The target was a stress-response A/B barrel domain-containing protein from Porphyromonas.

Target sequence: MITHIVLFQLDDKLAGEEKDLHLAALKSDFEQLPHTIKELVDLRIEINANPSEKYDLALIAHCEDLQKLHDYATHPDHVALVGKYIKPYLVSRACVDYRD

Starting minibinder sequence: SREEIEERIAELLEDPIERYIREFKDEIEDMEDPEEIVAAYHRLIARVRKLLEKAGLSERMVEKVLLEVQGIVRQKFFG

Computed backbone of the complex, before any changes:
């Protein structure tokens, strides 16, 4: 089992209520991916609660192995959500993939 | 050793692989259709595999290098 953890910092042009709505929609749509992406065991989005930290959210996902992680990442449904919610606003990305 | 020779060959291929990745970046820069982006990604992977095979690398080394390239591309372009 691979645990995939990604931290995203989004551009501060997305702020206030608009940011809150953006992150809520992002969470809702991303968390549906396990229903359509067979390589993905599960996925959750956690929103940063600490205003002194720069990352806005964590993506936490599980895949059986690294190849299935790569297959999830390049699945059209995932690519669509990245293009909709992440790519236009991305400032910083950090990732760790570890084996359970 | 044979493994050491293969690793040196793979190191020499880093520059053309980086060029292929830059060409992929340029190709998808204006793409909005997720299916087109995924198709371009698969073309990139096939292109790298062909380069490694033409260099005479063993299947084991080809698979090792491809896994590394997939990780780099995922990190840079796919979240």
């Amino acid at each position: 089992m691979i645990t995939h953890i990604v931290l995203f910092q989004l551009d501060d042009k997305l702020a206030g209520e608009e940011k809150d709505l953006h992150l809520a929609a992002l969470k809702s749509d991303f968390e549906q991916l396990p229903h359509t992406i067979k390589e993905l065991v599960d996925l959750r989005i956690e929103i940063n609660a600490n205003p002194s930290e720069k990352y806005d959210l964590a993506l936490i996902a599980h895949c059986e192995d690294l190849q299935k992680l790569h297959d999830y990442a390049t699945h059209p449904d995932h690519v669509a959500l990245v293009g909709k919610y992440i790519k236009p606003y991305l400032v910083s990305r950090a990732c760790v993939d570890y084996r359970d | 050793s044979r493994e050491e020779i293969e690793e040196r060959i793979a190191e020499l291929l880093e520059d053309p692989i980086e060029r292929y990745i830059r060409e992929f970046k340029d190709e998808i820069e204006d793409m909005e259709d997720p299916e087109e982006i995924v198709a371009a990604y698969h073309r990139l992977i096939a292109r790298v595999r062909k380069l490694l095979e033409k260099a005479g690398l063993s299947e084991r080394m080809v698979e090792k290098v491809l896994l590394e390239v997939q990780g780099i591309v995922r990190q840079k372009f796919f979240g």

All structures and effects on binding were computed, and none was measured in an experiment.

The first mutant carried E35Y, in the binder's second helix, where the glutamate lay against target P76. Binding was predicted to stay about the same, and the starting design remained the parent sequence. The tyrosine also rested on P76 and found no further partner, so its ring apparently added little.

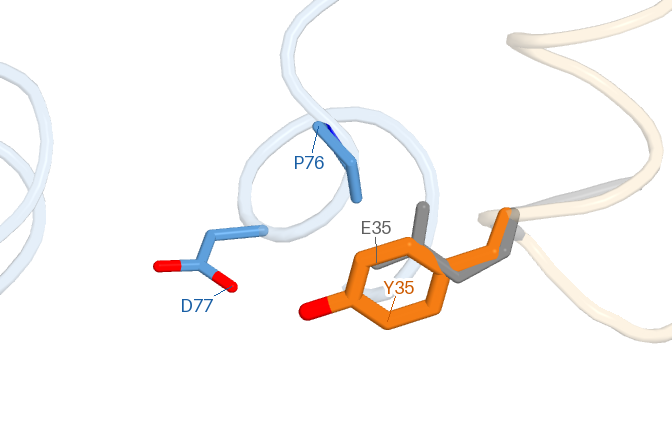
Binder edit E35Y near target P76 and D77, with the old side chain in gray, the new one in orange and target residues in blue. Here and below, any dashes link polar atoms that lie close in one sampled model; the text follows the consensus of the predictions, so the two can differ.

P34A changed the neighboring binder residue, a proline that touched target P76, V79 and A80. The edit was predicted to leave binding essentially unchanged and was not kept. Alanine reached the same residues, which suggested that a small nonpolar side chain was enough for this patch of target helix.

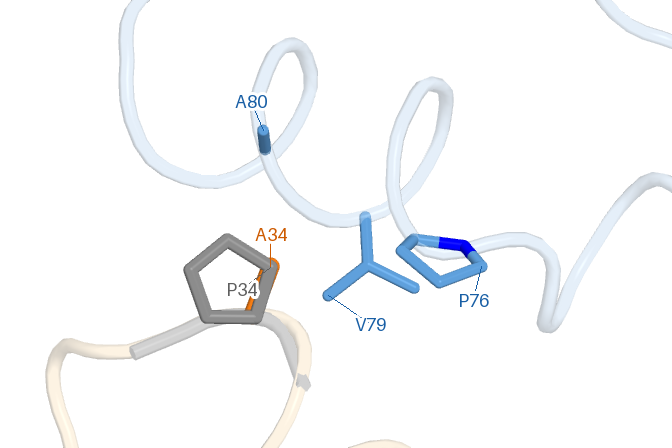
Binder edit P34A beside target P76, V79 and A80.

E35F/Y41A/G79Q altered the binder's second helix and its C-terminus. E35 had touched target P76, Y41 had leaned on target T74, and the backbone of G79 had hydrogen-bonded to target R93. The combination was predicted to weaken binding and was dropped. The mutant could not be placed reliably on the target, so its new contacts were unknown. Removing the Y41 ring may have cost packing, but no edit could be singled out.

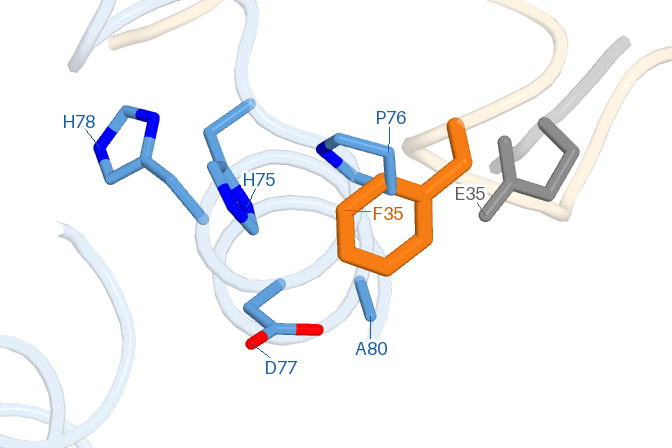
Binder edit E35F, overlaid on the parent's pose, near target H75, P76 and D77.

In V38Y/Q70L/Q75Y, the edits fell on binder V38, which contacted target P76, and on the third-helix residues Q70 and Q75, which contacted target H70 and R93, respectively. This mutant was predicted to impair binding, and the parent sequence stood. No dependable bound arrangement emerged. Crowding by the tyrosines and loss of the polar Q70 amide were both possible causes, but there were no contacts to check them against.

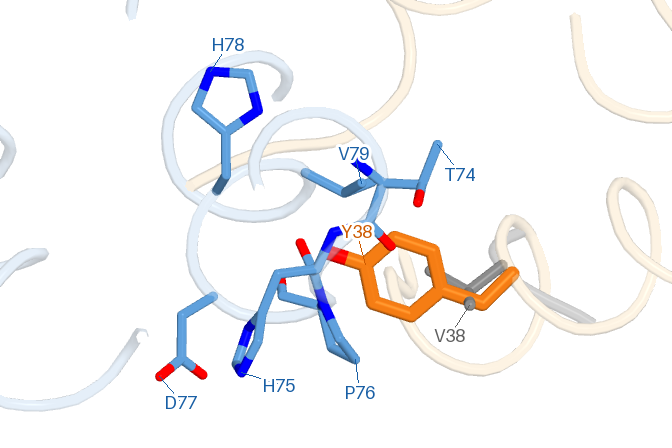
Binder edit V38Y, superimposed on the parent's pose, with target T74, P76 and V79.

Next came I37K/L67V/R74P. Binder I37 had rested on target V79, and binder L67 on target L66. Binder R74 had lain across target L69, H70 and A73, with a hydrogen bond to H70 and a salt bridge to target D97, while sitting close to the positive charge of target R93. Together the edits were predicted to diminish binding, and they were discarded. The modelled complex was too uncertain to interpret. Proline may have disturbed the third helix, and lysine would be a poor partner for a valine, though neither effect was isolated.

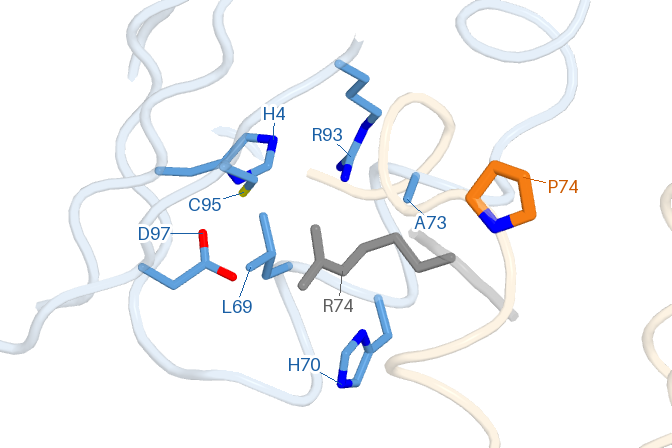
Binder edit R74P, laid onto the parent's pose, among target L69, H70, A73, R93 and D97.

R74T alone replaced the same binder arginine, with its packing on target L69, H70 and A73 and its polar links to H70 and D97. It was predicted to strengthen binding greatly, and this mutant became the parent sequence. The threonine still touched H70 and A73, but the arginine's other interactions were gone, including its close approach to target R93. Elsewhere, binder Q70 gained a hydrogen bond to target Q67, and binder Q75 eased away from R93. A compact, neutral side chain probably relieved charge repulsion and let the helix settle better, outweighing the lost salt bridge.

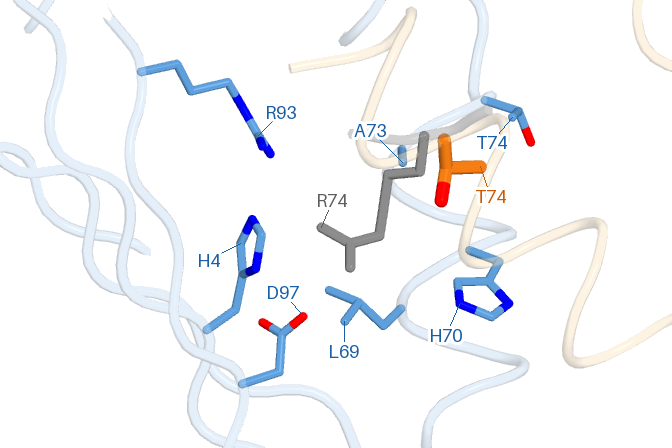
Binder edit R74T with target H70, A73, R93 and D97.

On this background, F78K exchanged the phenylalanine near the end of the binder's third helix, whose ring sat against target A73, T74 and V79. The edit was predicted to weaken binding severely and was rejected. The lysine lay against target L90 and R93 instead, and binder F77 took up contact with target T74. The backbone of binder G79 switched from R93 to target H4 and Y72, while binder V38 and L67 lost touch with target V79 and Q67, respectively. Such widespread shifts suggested that the ring had anchored the binder on a largely nonpolar patch ill suited to a charge.

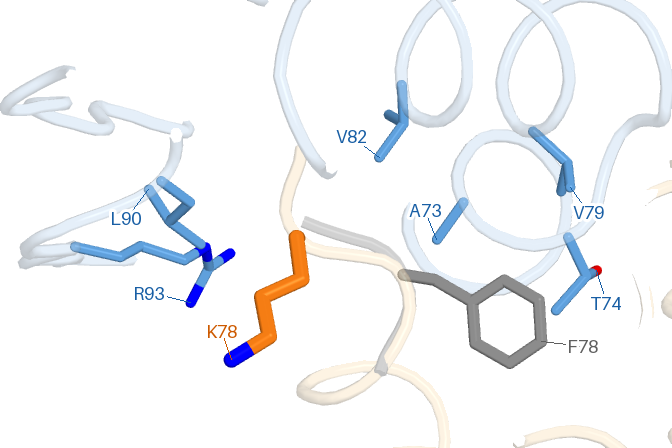
Binder edit F78K among target A73, T74, V79, L90 and R93.

L67S/G71D/F78I lay entirely in the binder's third helix. L67 had contacted target L66 and Q67, G71 had only grazed target H70, and F78 had covered target A73, T74 and V79. The mutant was predicted to impair binding substantially and was not carried forward. S67 merely brushed H70, while D71 hydrogen-bonded to it. I78 moved to target V82 and R93, making a backbone hydrogen bond to R93 as binder G79 lost its own. Binder F77 occupied the vacated patch, and binder V38 left target V79. The helix seemed to have shifted to a poorer fit, although the share of each edit was unclear.

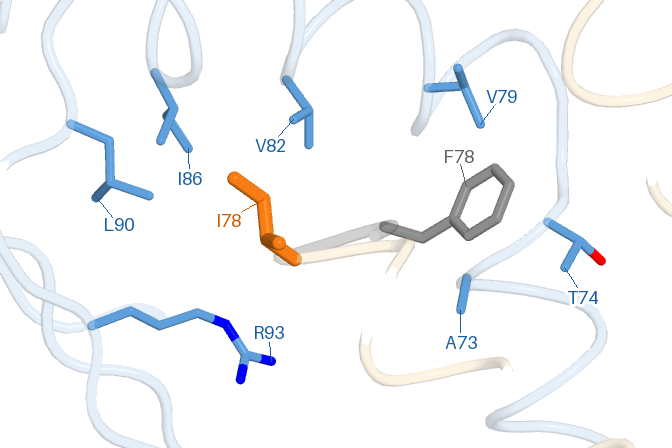
Binder edit F78I with target A73, T74, V79, V82 and R93.

The single edit L67A shortened the binder leucine that lay against target L66 and Q67. This was predicted to diminish binding sharply, so leucine was retained. Alanine made no lasting contact with the target, and the hydrogen bond from binder Q70 to target Q67 also disappeared. The leucine's bulk probably both supplied packing and held this stretch of helix where Q70 could reach its partner.

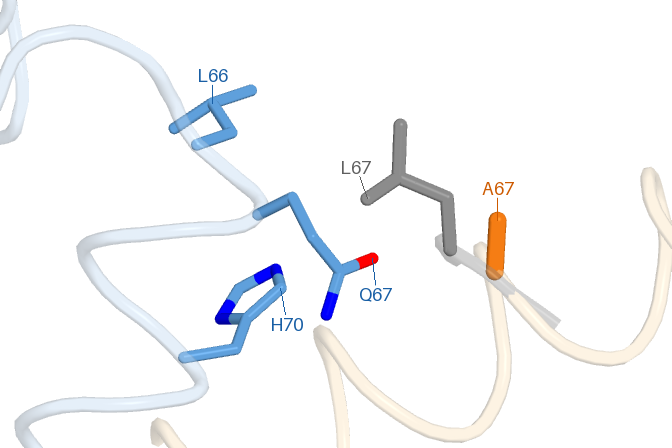
Binder edit L67A facing target L66, Q67 and H70.

Q70M replaced the binder glutamine that hydrogen-bonded to target Q67 and rested on target H70. The mutant was predicted to weaken binding and was set aside. Methionine preserved the H70 contact but not the hydrogen bond. Since the side chains are similar in size, the polar amide was the likely source of glutamine's advantage.

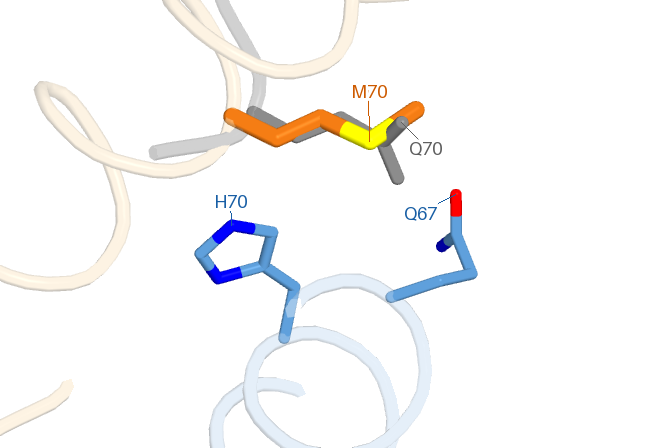
Binder edit Q70M beside target Q67 and H70.

P34A was then tried in the parent sequence carrying R74T, where the binder proline touched target V79 and A80. It was predicted to make no appreciable difference to binding, and proline stayed. Alanine held these contacts and also reached target P76. As before, either small nonpolar residue appeared to serve.

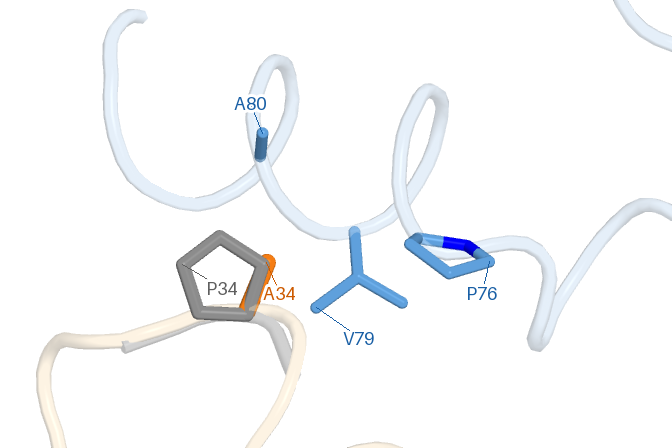
Binder edit P34A near target P76, V79 and A80.

G79N added a side chain to the binder's terminal residue, which had engaged target R93 through a backbone hydrogen bond. The edit was predicted to improve binding and joined R74T in the parent sequence. Asparagine kept the backbone bond, made a further hydrogen bond to R93, and settled against R93 and F8 in the target's strands. Its neutral amide, able to accept a hydrogen bond from arginine, probably secured the end of the binder more firmly.

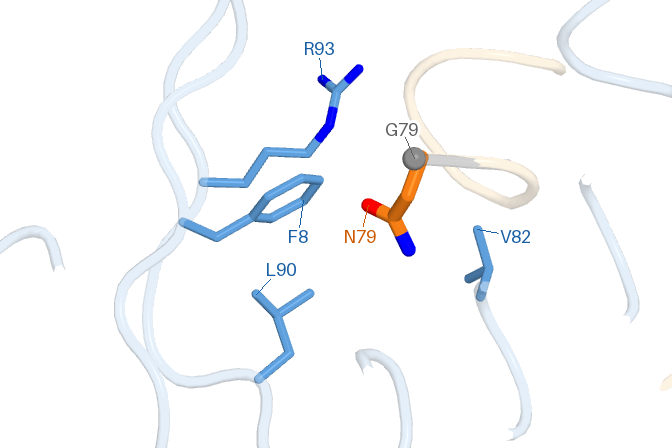
Binder edit G79N with target F8, V82, L90 and R93.

E59P/V65A/Q70M combined edits at binder E59 and V65, third-helix residues with no persistent target contact, with replacement of the glutamine that engaged target Q67 and H70. The set was predicted to diminish binding and was not adopted. P59 and A65 stayed off the interface, and M70 again touched H70 without bonding to Q67. Binder Q75 gained a backbone hydrogen bond to target R93, while binder N79 lost contact with target F8. The result agreed with that of Q70M alone, although the other edits may have contributed.

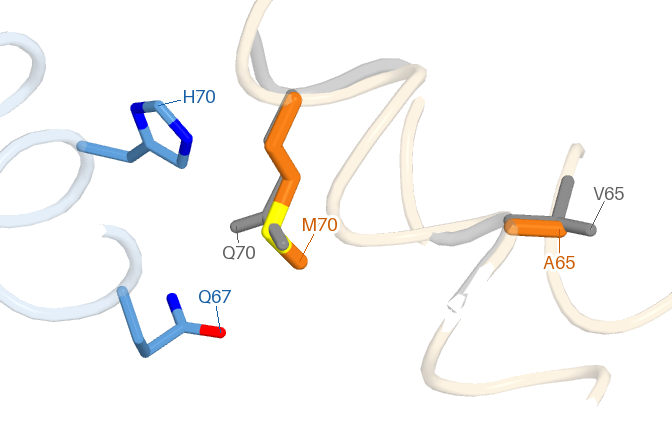
Binder edits Q70M and V65A, shown with target Q67 and H70.

G71E placed an acidic side chain in the binder's third helix, where glycine had made only glancing contact with target H70. It was predicted to impair binding, and glycine was kept. The glutamate hydrogen-bonded to H70 but came close to the negatively charged target D97. Binder L67 traded target Q67 for H70, and binder N79 parted from target F8. Repulsion and the shifted packing plausibly cost more than the new bond returned. Aspartate here had also bonded to H70 in a mutant that fared poorly, though alongside other edits.

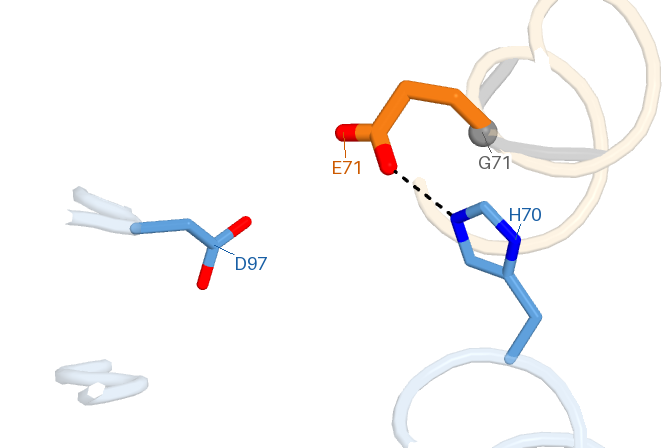
Binder edit G71E near target H70 and D97.

F78P put proline in place of the binder ring that lay on target A73, T74 and V79. The edit was predicted to weaken binding drastically, leaving the parent sequence as it was. No trustworthy placement on the target was obtained. Loss of the aromatic anchor was the likely cause, as with the other replacements of F78, and proline may also have distorted the end of the helix.

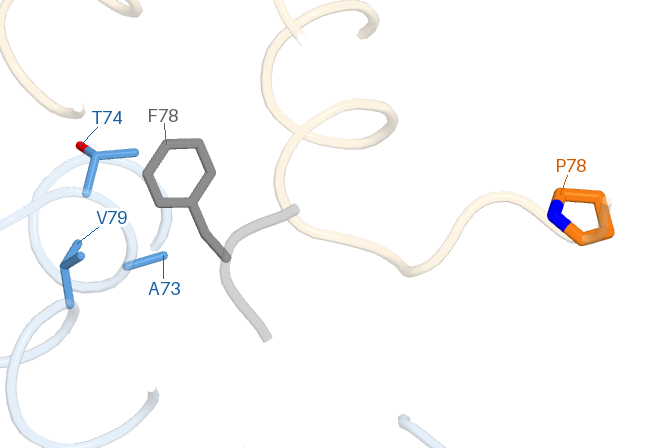
Binder edit F78P, overlaid on the parent's pose, with target A73, T74 and V79.

R2Q/M61G/Q75R changed R2 in the binder's first helix and M61 in its third, neither in steady contact with the target, along with Q75, which only skimmed target R93. This mutant was predicted to boost binding and became the parent sequence. Q2 and G61 made no stable target contact, and R75 still scarcely reached R93. The contacts did not explain the gain, and it could not be assigned to any one edit.

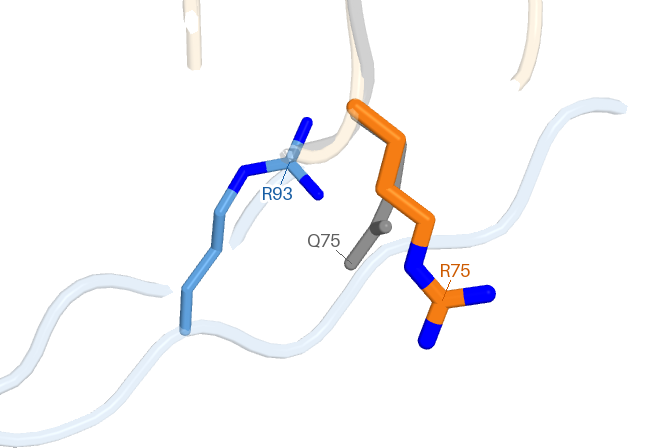
Binder edit Q75R beside target R93.

The best design overall carried R2Q/M61G/R74T/Q75R/G79N. Its interface was modelled with confidence, and its edits together were predicted to strengthen binding greatly over the starting design.

Final minibinder sequence: SQEEIEERIAELLEDPIERYIREFKDEIEDMEDPEEIVAAYHRLIARVRKLLEKAGLSERGVEKVLLEVQGIVTRKFFN

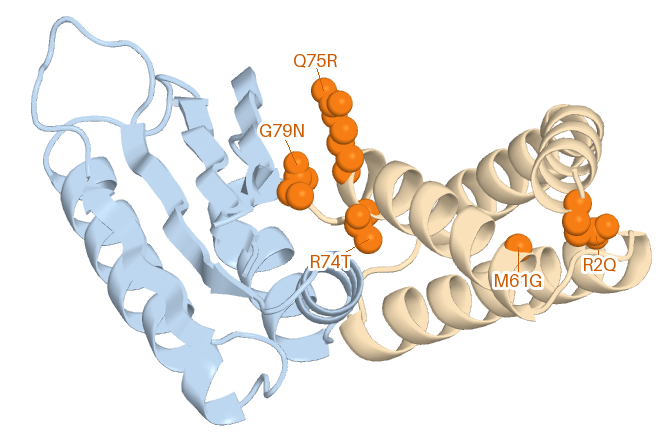
The whole final complex, with the target in pale blue, the binder in pale orange and the side chains that differ from the start as orange spheres.

Taken together, the predictions favored a binder with large hydrophobic anchors on its third helix: F78 on target A73, T74 and V79, and L67 on target L66 and Q67. Between these, they favored glutamine at binder position 70, hydrogen-bonded to target Q67, glycine over an acidic residue at 71, and a compact, neutral threonine at 74 against target H70 and A73. At binder position 79 they preferred asparagine, whose hydrogen bonding and packing with target R93 persisted in the final design, although its contact with target F8 did not. The binder's second helix completed the interface, with P34, E35, I37, V38 and Y41 covering target T74, P76, V79 and A80. Alanine was tolerated at 34 and tyrosine at 35, while the other positions of that group were never edited alone.

The predictions argued against replacing binder F78, trimming L67, removing the Q70 amide, or returning to arginine at 74. Added polar bonds did not reliably help: binder R74 and E71 both made them while sitting near a like charge on the target, and in each case the smaller, uncharged residue was predicted to bind better.